# Mutating a minibinder against a glutaredoxin domain-containing protein

Our target was a glutaredoxin domain-containing protein from Verrucomicrobiota.

The target sequence: MELTLYSRKWCSWCIDAKDYLKDKGYRFQEIDVGKDRQAYEDMKRLSAQTYVPTFVAGDKVLANFDTNQLEKFLTEHQISPQKTSC

The starting minibinder, 76 residues long: SMKAKIRRLMRTIRRAKKAAQRMSAREIAILIASLQRQVDAVMDEAGTYTPETDALIELWRRVYRRLKRLAKEKAQ

Modelled complex:
């Protein structure tokens, strides 16, 4: 399952989300909407909101969240840390 | 100038980190919100990444993590 975090570098909730995901062993793509206008427009379309952080897991979207909400979202949709074995 | 505004905010952030040692968890949370608004305003005005904004962001990220940890410790 593809995991994507839309973020701004100076956003405290984005810092928390990234730290949480890294600490728990999730692999995810980070997209900086602070420097990429098209990515910001894409985020708004996906979430129907303007807020960072926005987390996308497959077809599921979580926007405007703290780490408690992120933890609940991951549990609810049974998203676990990805194993990387090659 | 934008450089001067960034340097001034960085001094504010460093001073706030020191002052937070004597603050309660609630006071630190208020401080974080205030500093975040100031960083947001400067970044919005800058409109682009420069070596100066990169330094500000790096400092703010480090200080934010420190303040969060400190607030957690004081809430226990």
């Amino acid at each position: 399952m593809e995991l994507t975090l839309y973020s701004r570098k100076w956003c405290s909730w984005c810092i928390d989300a990234k730290d949480y995901l890294k600490d728990k062993g999730y692999r995810f793509q980070e997209i900086d909407v602070g420097k990429d206008r098209q990515a910001y427009e894409d985020m708004k379309r996906l979430s129907a909101q303007t807020y960072v952080p926005t987390f996308v897991a497959g077809d599921k979207v979580l926007a405007n969240f703290d780490t408690n909400q992120l933890e609940k979202f991951l549990t609810e949709h049974q998203i676990s840390p990805q194993k990387t074995s090659c | 100038s934008m450089k001067a505004k960034i340097r001034r905010l960085m001094r504010t952030i460093r001073r706030a980190k020191k002052a937070a040692q004597r603050m309660s968890a609630r006071e630190i949370a208020i401080l974080i919100a205030s500093l975040q608004r100031q960083v947001d305003a400067v970044m919005d005005e800058a409109g682009t990444y420069t070596p100066e904004t990169d330094a500000l962001i790096e400092l703010w990220r480090r200080v934010y993590r420190r303040l969060k940890r400190l607030a957690k410790e004081k809430a226990q």

Every structure and every effect on binding that follows was computed by a model rather than measured.

## Trial 1: R61Y

Once R61Y was in the sequence, predicted affinity was lower. On the binder's third helix, R61 had hydrogen-bonded to the backbone of target K9 and rested against target I15, although it also sat near the like charge of target K18. Tyrosine kept only the I15 contact, and binder R65 lost its own packing there. Those losses may have outweighed any relief from repulsion.

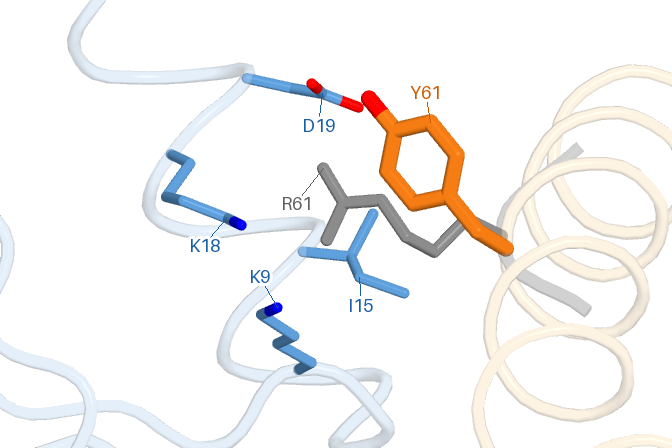
R61Y beside target K9, I15, K18 and D19, with the old side chain gray, the new one orange and target residues blue. Throughout, dashed lines are the polar contacts of just the one model drawn; the text follows the consensus of the predictions, so the two can differ.

## Trial 2: Y49P and R65K

With Y49P and R65K made, the modelled interaction was undermined. From a binder loop, Y49 had lain against target K9, W10 and K35 and hydrogen-bonded to D32; proline made no lasting contact. On the third helix, lysine lost R65's salt bridge to target D19 and only grazed I15. Either loss could have been responsible.

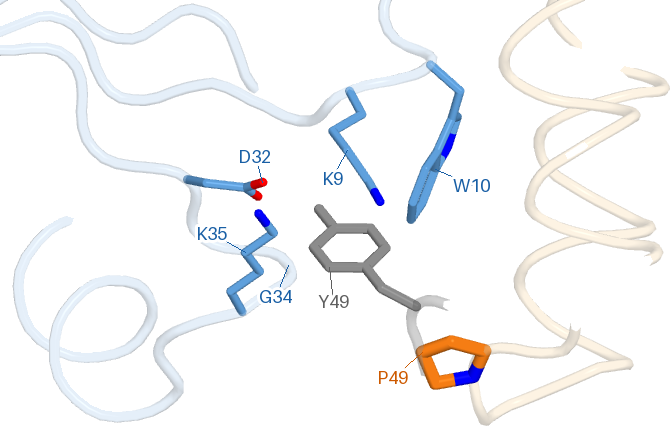
Y49P beside target K9, W10, D32, G34 and K35.

## Trial 3: Q36N and R61L

Next to the parent sequence, still our starting design, the variant with Q36N and R61L was predicted to bind worse. On the binder's second helix, Q36 had hydrogen-bonded to target S12 and the W10 backbone, whereas the shorter asparagine reached only S12. Leucine packed against target K9 and I15 without arginine's hydrogen bond, and binder R65 lost its hold on target I15 and D19. The mutations' effects could not be separated.

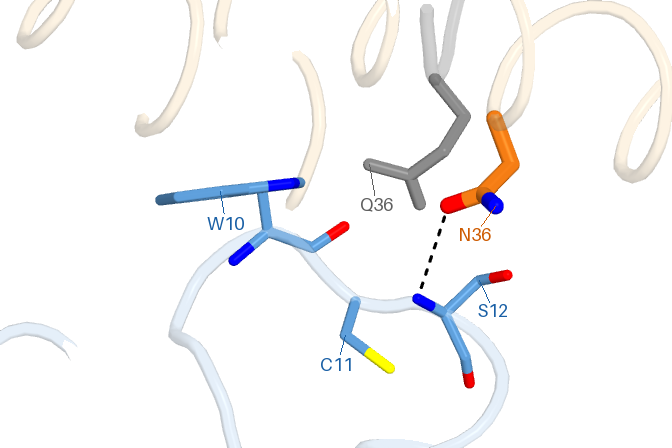
Q36N beside target W10, C11 and S12.

## Trial 4: R61V and R65M

The thing to know about R61V with R65M is that the pair left the computed interaction about the same. Valine kept the contact with target I15, shedding both the K9 hydrogen bond and the charge near K18. Methionine only brushed target I15 and D19, with no salt bridge. Perhaps a gain and a loss cancelled; the parent sequence stayed.

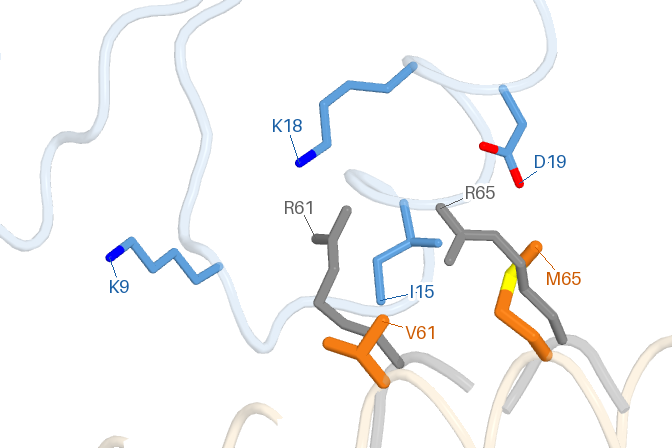
R61V and R65M beside target K9, I15, K18 and D19.

## Trial 5: R61V

For R61V alone, the model expected binding to rise. Valine again packed on target I15, and a compact, uncharged side chain plausibly suited a hydrophobic spot next to target K18, even without the bond to K9. Looking back, we could infer that R65M had cancelled this benefit, probably by removing the salt bridge. R61V entered the parent sequence.

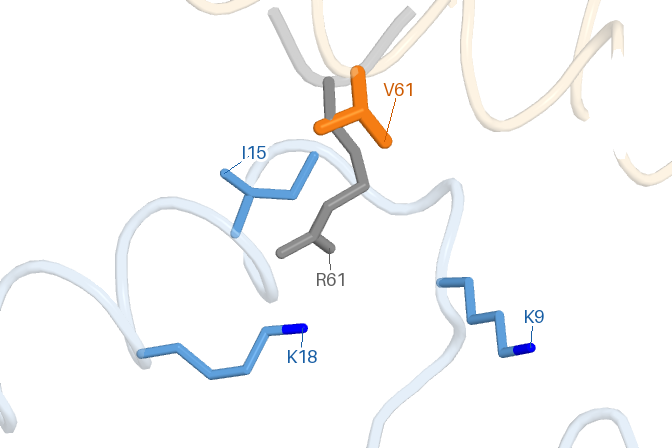
R61V beside target K9, I15 and K18.

## Trial 6: V39I and D40N

Once V39I and D40N were in place, predicted affinity was higher. These neighbours on the binder's second helix met target W10 both before and after, position 39 by packing and position 40 by a hydrogen bond. Isoleucine may have filled the space better, or a neutral amide may have been easier to bury beside the ring, but the contacts did not settle it. Both were carried forward.

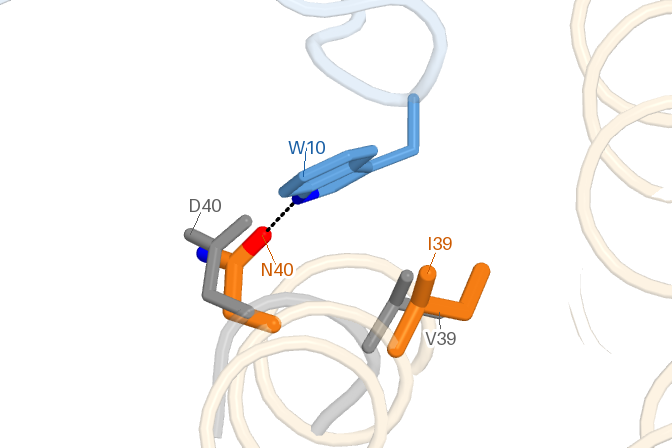
V39I and D40N beside target W10.

## Trial 7: K17L and V61R

Making K17L and V61R weakened the modelled interaction. Position 17, on the binder's first helix, had no stable target contact with either side chain. Arginine at 61 kept the packing on target I15 and regained the K9 backbone bond, but brought positive charge back beside K18. Given trial 5, that reversal was the likelier cause.

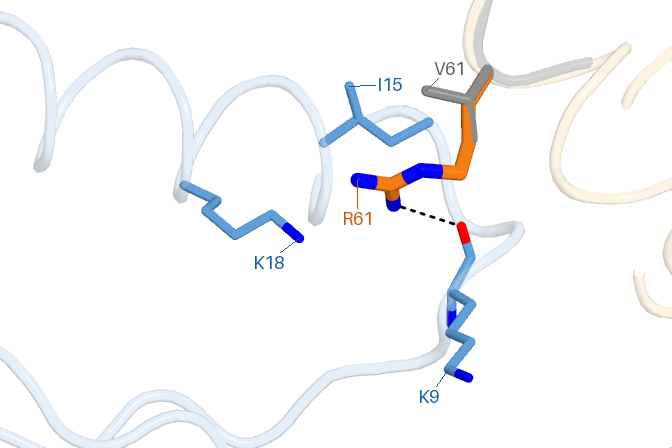
V61R beside target K9, I15 and K18.

## Trial 8: Y64T

Compared with the parent sequence, the Y64T variant was predicted to bind far worse. From the binder's third helix, tyrosine had covered target S12, I15 and D16 and hydrogen-bonded to D16. Threonine scarcely reached S12 and I15, and binder Y49 also lost packing against target D32. Binder Q36 and K68 picked up contacts, but these apparently could not replace the broad ring and its hydroxyl.

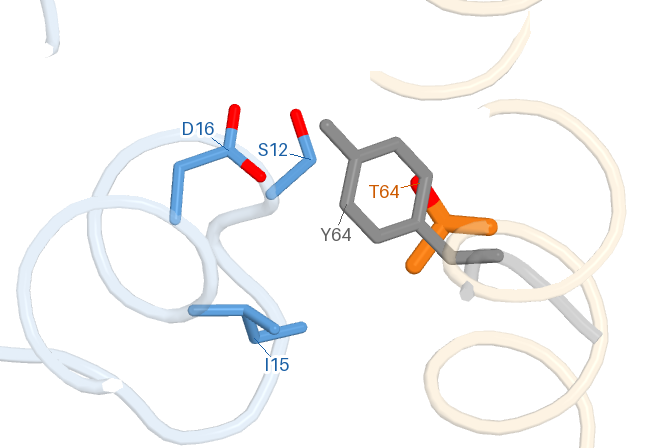
Y64T beside target S12, I15 and D16.

## Trial 9: K17L

The point about K17L alone is that it left predicted binding essentially unchanged. Neither lysine nor leucine engaged the target from this first-helix position, which supported V61R as the cause of the loss in trial 7. The mutation was not kept.

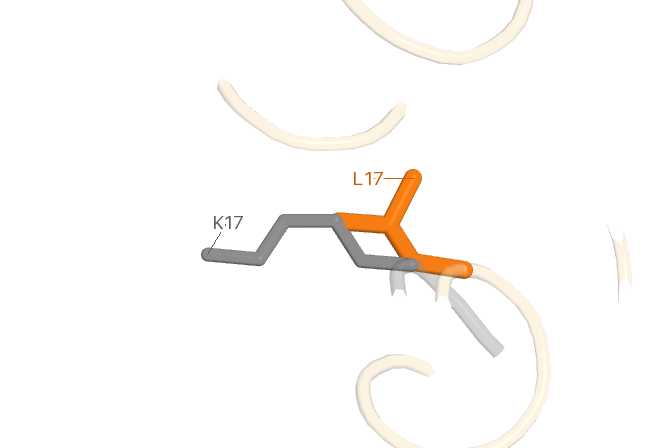
K17L, with no target residue near enough to draw.

## Trial 10: R62E

For R62E, the model expected binding to hold. Although it sat next to V61 on the binder's third helix, position 62 made no sustained target contact before or after. That was presumably why even a charge reversal mattered so little, and the parent sequence stayed as it was.

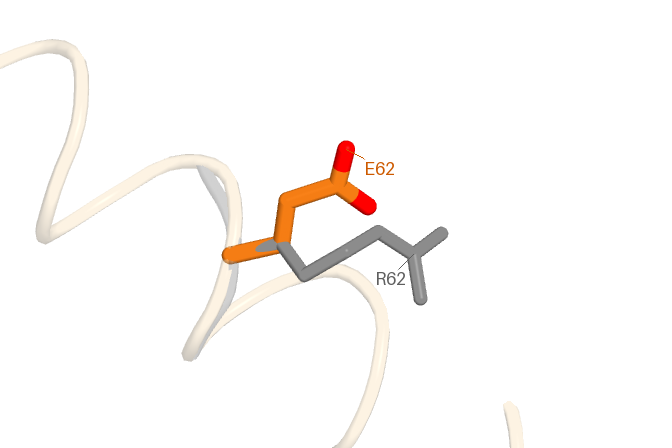
R62E, with no target residue within drawing range.

## Trial 11: V61Y

Once V61Y was in the sequence, predicted affinity was far lower. Tyrosine packed on target I15, as valine had, and even added a hydrogen bond to target D19, so the contacts did not explain the drop. Tyrosine had now lost to both arginine and valine here, suggesting that a bulky, rigid ring fitted poorly.

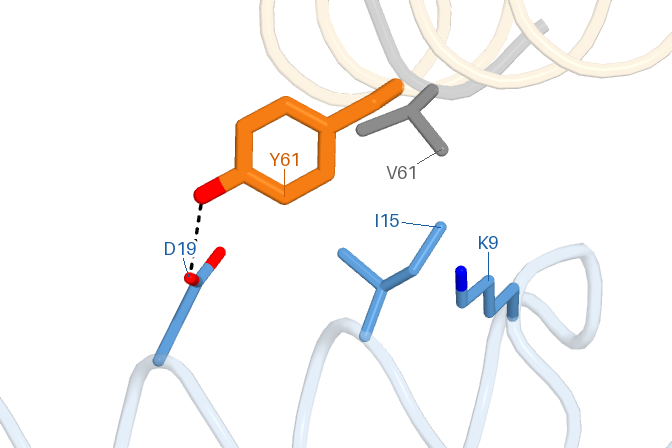
V61Y beside target K9, I15 and D19.

## Trial 12: Y49T and I57H

With Y49T and I57H made, the computed interaction was severely undermined. In the parent sequence, Y49 had touched target K9, W10, D32, G34 and K35, while I57, on the third helix, had pressed against target K9 and W10. The model could not place this variant with confidence, so we had no new contacts to read. Disrupted packing around W10 was only a plausible guess.

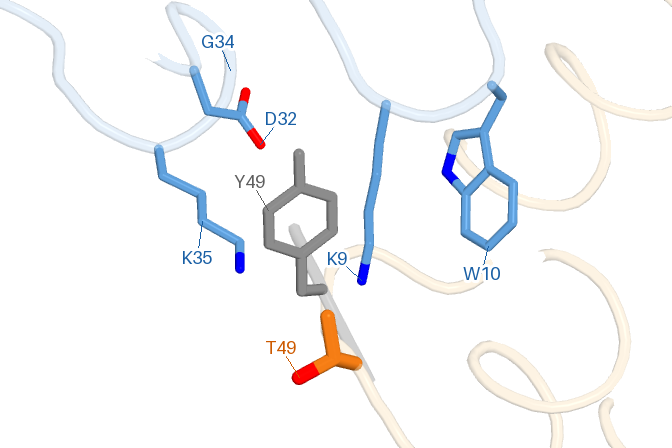
Y49T beside target K9, W10, D32, G34 and K35.

## Trial 13: Y49D and W60V

Next to the parent sequence, the variant with Y49D and W60V was expected to bind far worse. Aspartate gave up tyrosine's packing and its bond to target D32, merely skimming K35. On the binder's third helix, valine still touched target W10 but lacked W60's hydrogen bond to its backbone. Binder Q36 also traded a hydrogen bond to target S12 for packing on C11 and S12. Losing either aromatic side chain might have driven the fall.

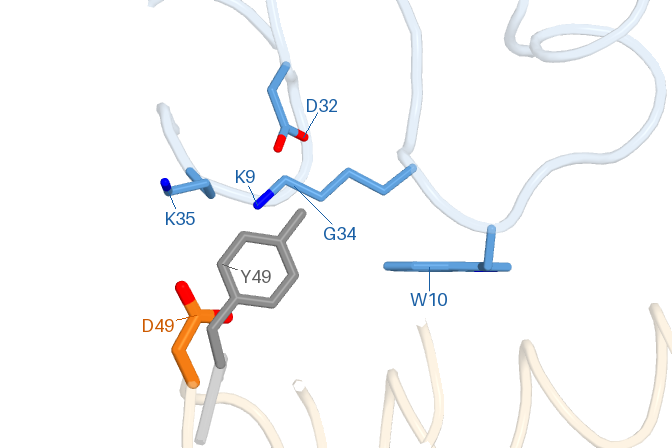
Y49D beside target K9, W10, D32, G34 and K35.

## Trial 14: R37K

What to remember about R37K is that it left the modelled interaction much as it was. The swap preserved a positive charge on the binder's second helix, where neither residue had a steady partner on the target. It was not carried forward.

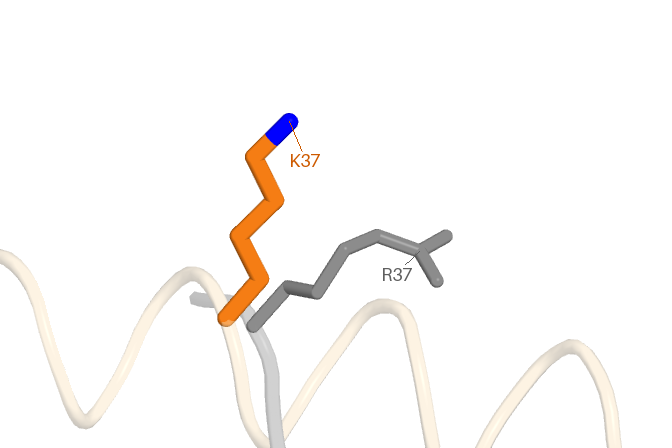
R37K, with no target residue close enough to show.

## Trial 15: I57Q

For I57Q, the model expected binding to fall sharply. Glutamine packed against target K9 and W10 just as isoleucine had, so the partners alone offered no explanation. A polar amide was probably a poor match for the tryptophan ring and the hydrocarbon stretch of the lysine. By extension, I57H might have contributed to the loss in trial 12.

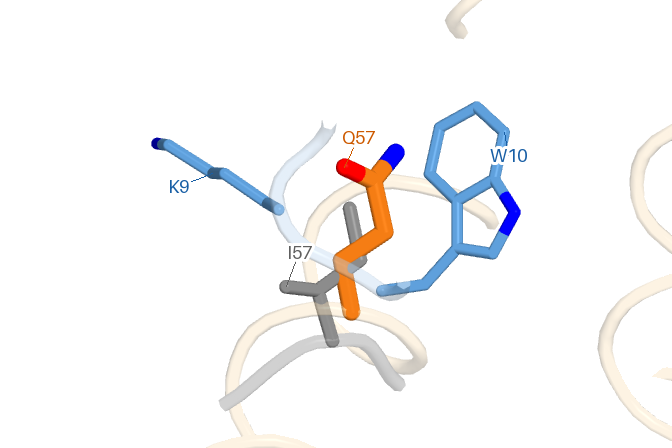
I57Q beside target K9 and W10.

## Trial 16: G47D and E73A

Once G47D and E73A were in the sequence, predicted affinity was higher. In the binder's loop, aspartate lightly touched target K35, where glycine had made no steady contact. Binder M43 and A46 gained backbone hydrogen bonds to K35, while Y49 lost its packing on target G34. Position 73, on the third helix, stayed out of contact. A resettled loop seemed the likelier explanation, but neither mutation was tested alone. Both were kept.

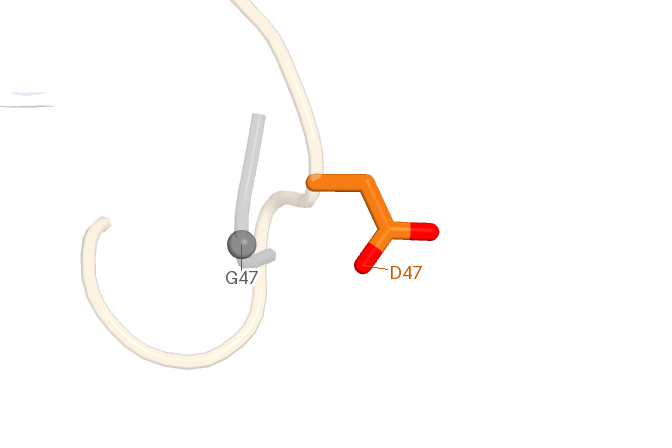
G47D, with no target residue near enough to be drawn.

## The design with V39I, D40N, G47D, R61V and E73A

That gave us the best design overall, predicted to bind far better than the start, with a confidently modelled interface.

Its sequence: SMKAKIRRLMRTIRRAKKAAQRMSAREIAILIASLQRQINAVMDEADTYTPETDALIELWVRVYRRLKRLAKAKAQ

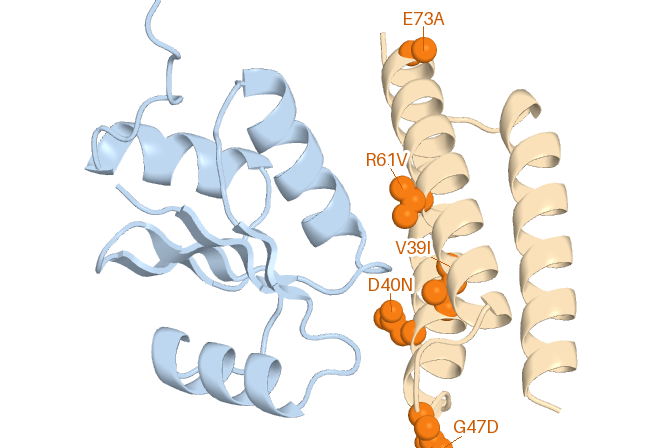
The whole final complex, with the target pale blue, the binder pale orange and side chains that differ from the start as orange spheres.

So what did this target want from a binder? Around target W10, the predictions favored hydrophobic packing from binder I39, M43, Y49, I57 and W60, with hydrogen bonds from Q36, N40 and W60. Binder Y49 also bonded to target D32, and the nearby backbone held target K35. Along the target's helix, they favored a compact, uncharged V61 on I15, a tyrosine at 64 spanning S12, I15 and D16, and positive R65 and K68 opposite target D19 and D16.

The predictions argued against arginine or tyrosine at binder position 61, a polar residue at 57 and a small one at 64. On the weaker evidence of paired mutations, they also discouraged replacing binder Q36, Y49, W60 or R65. Single mutations away from the interface made little predicted difference.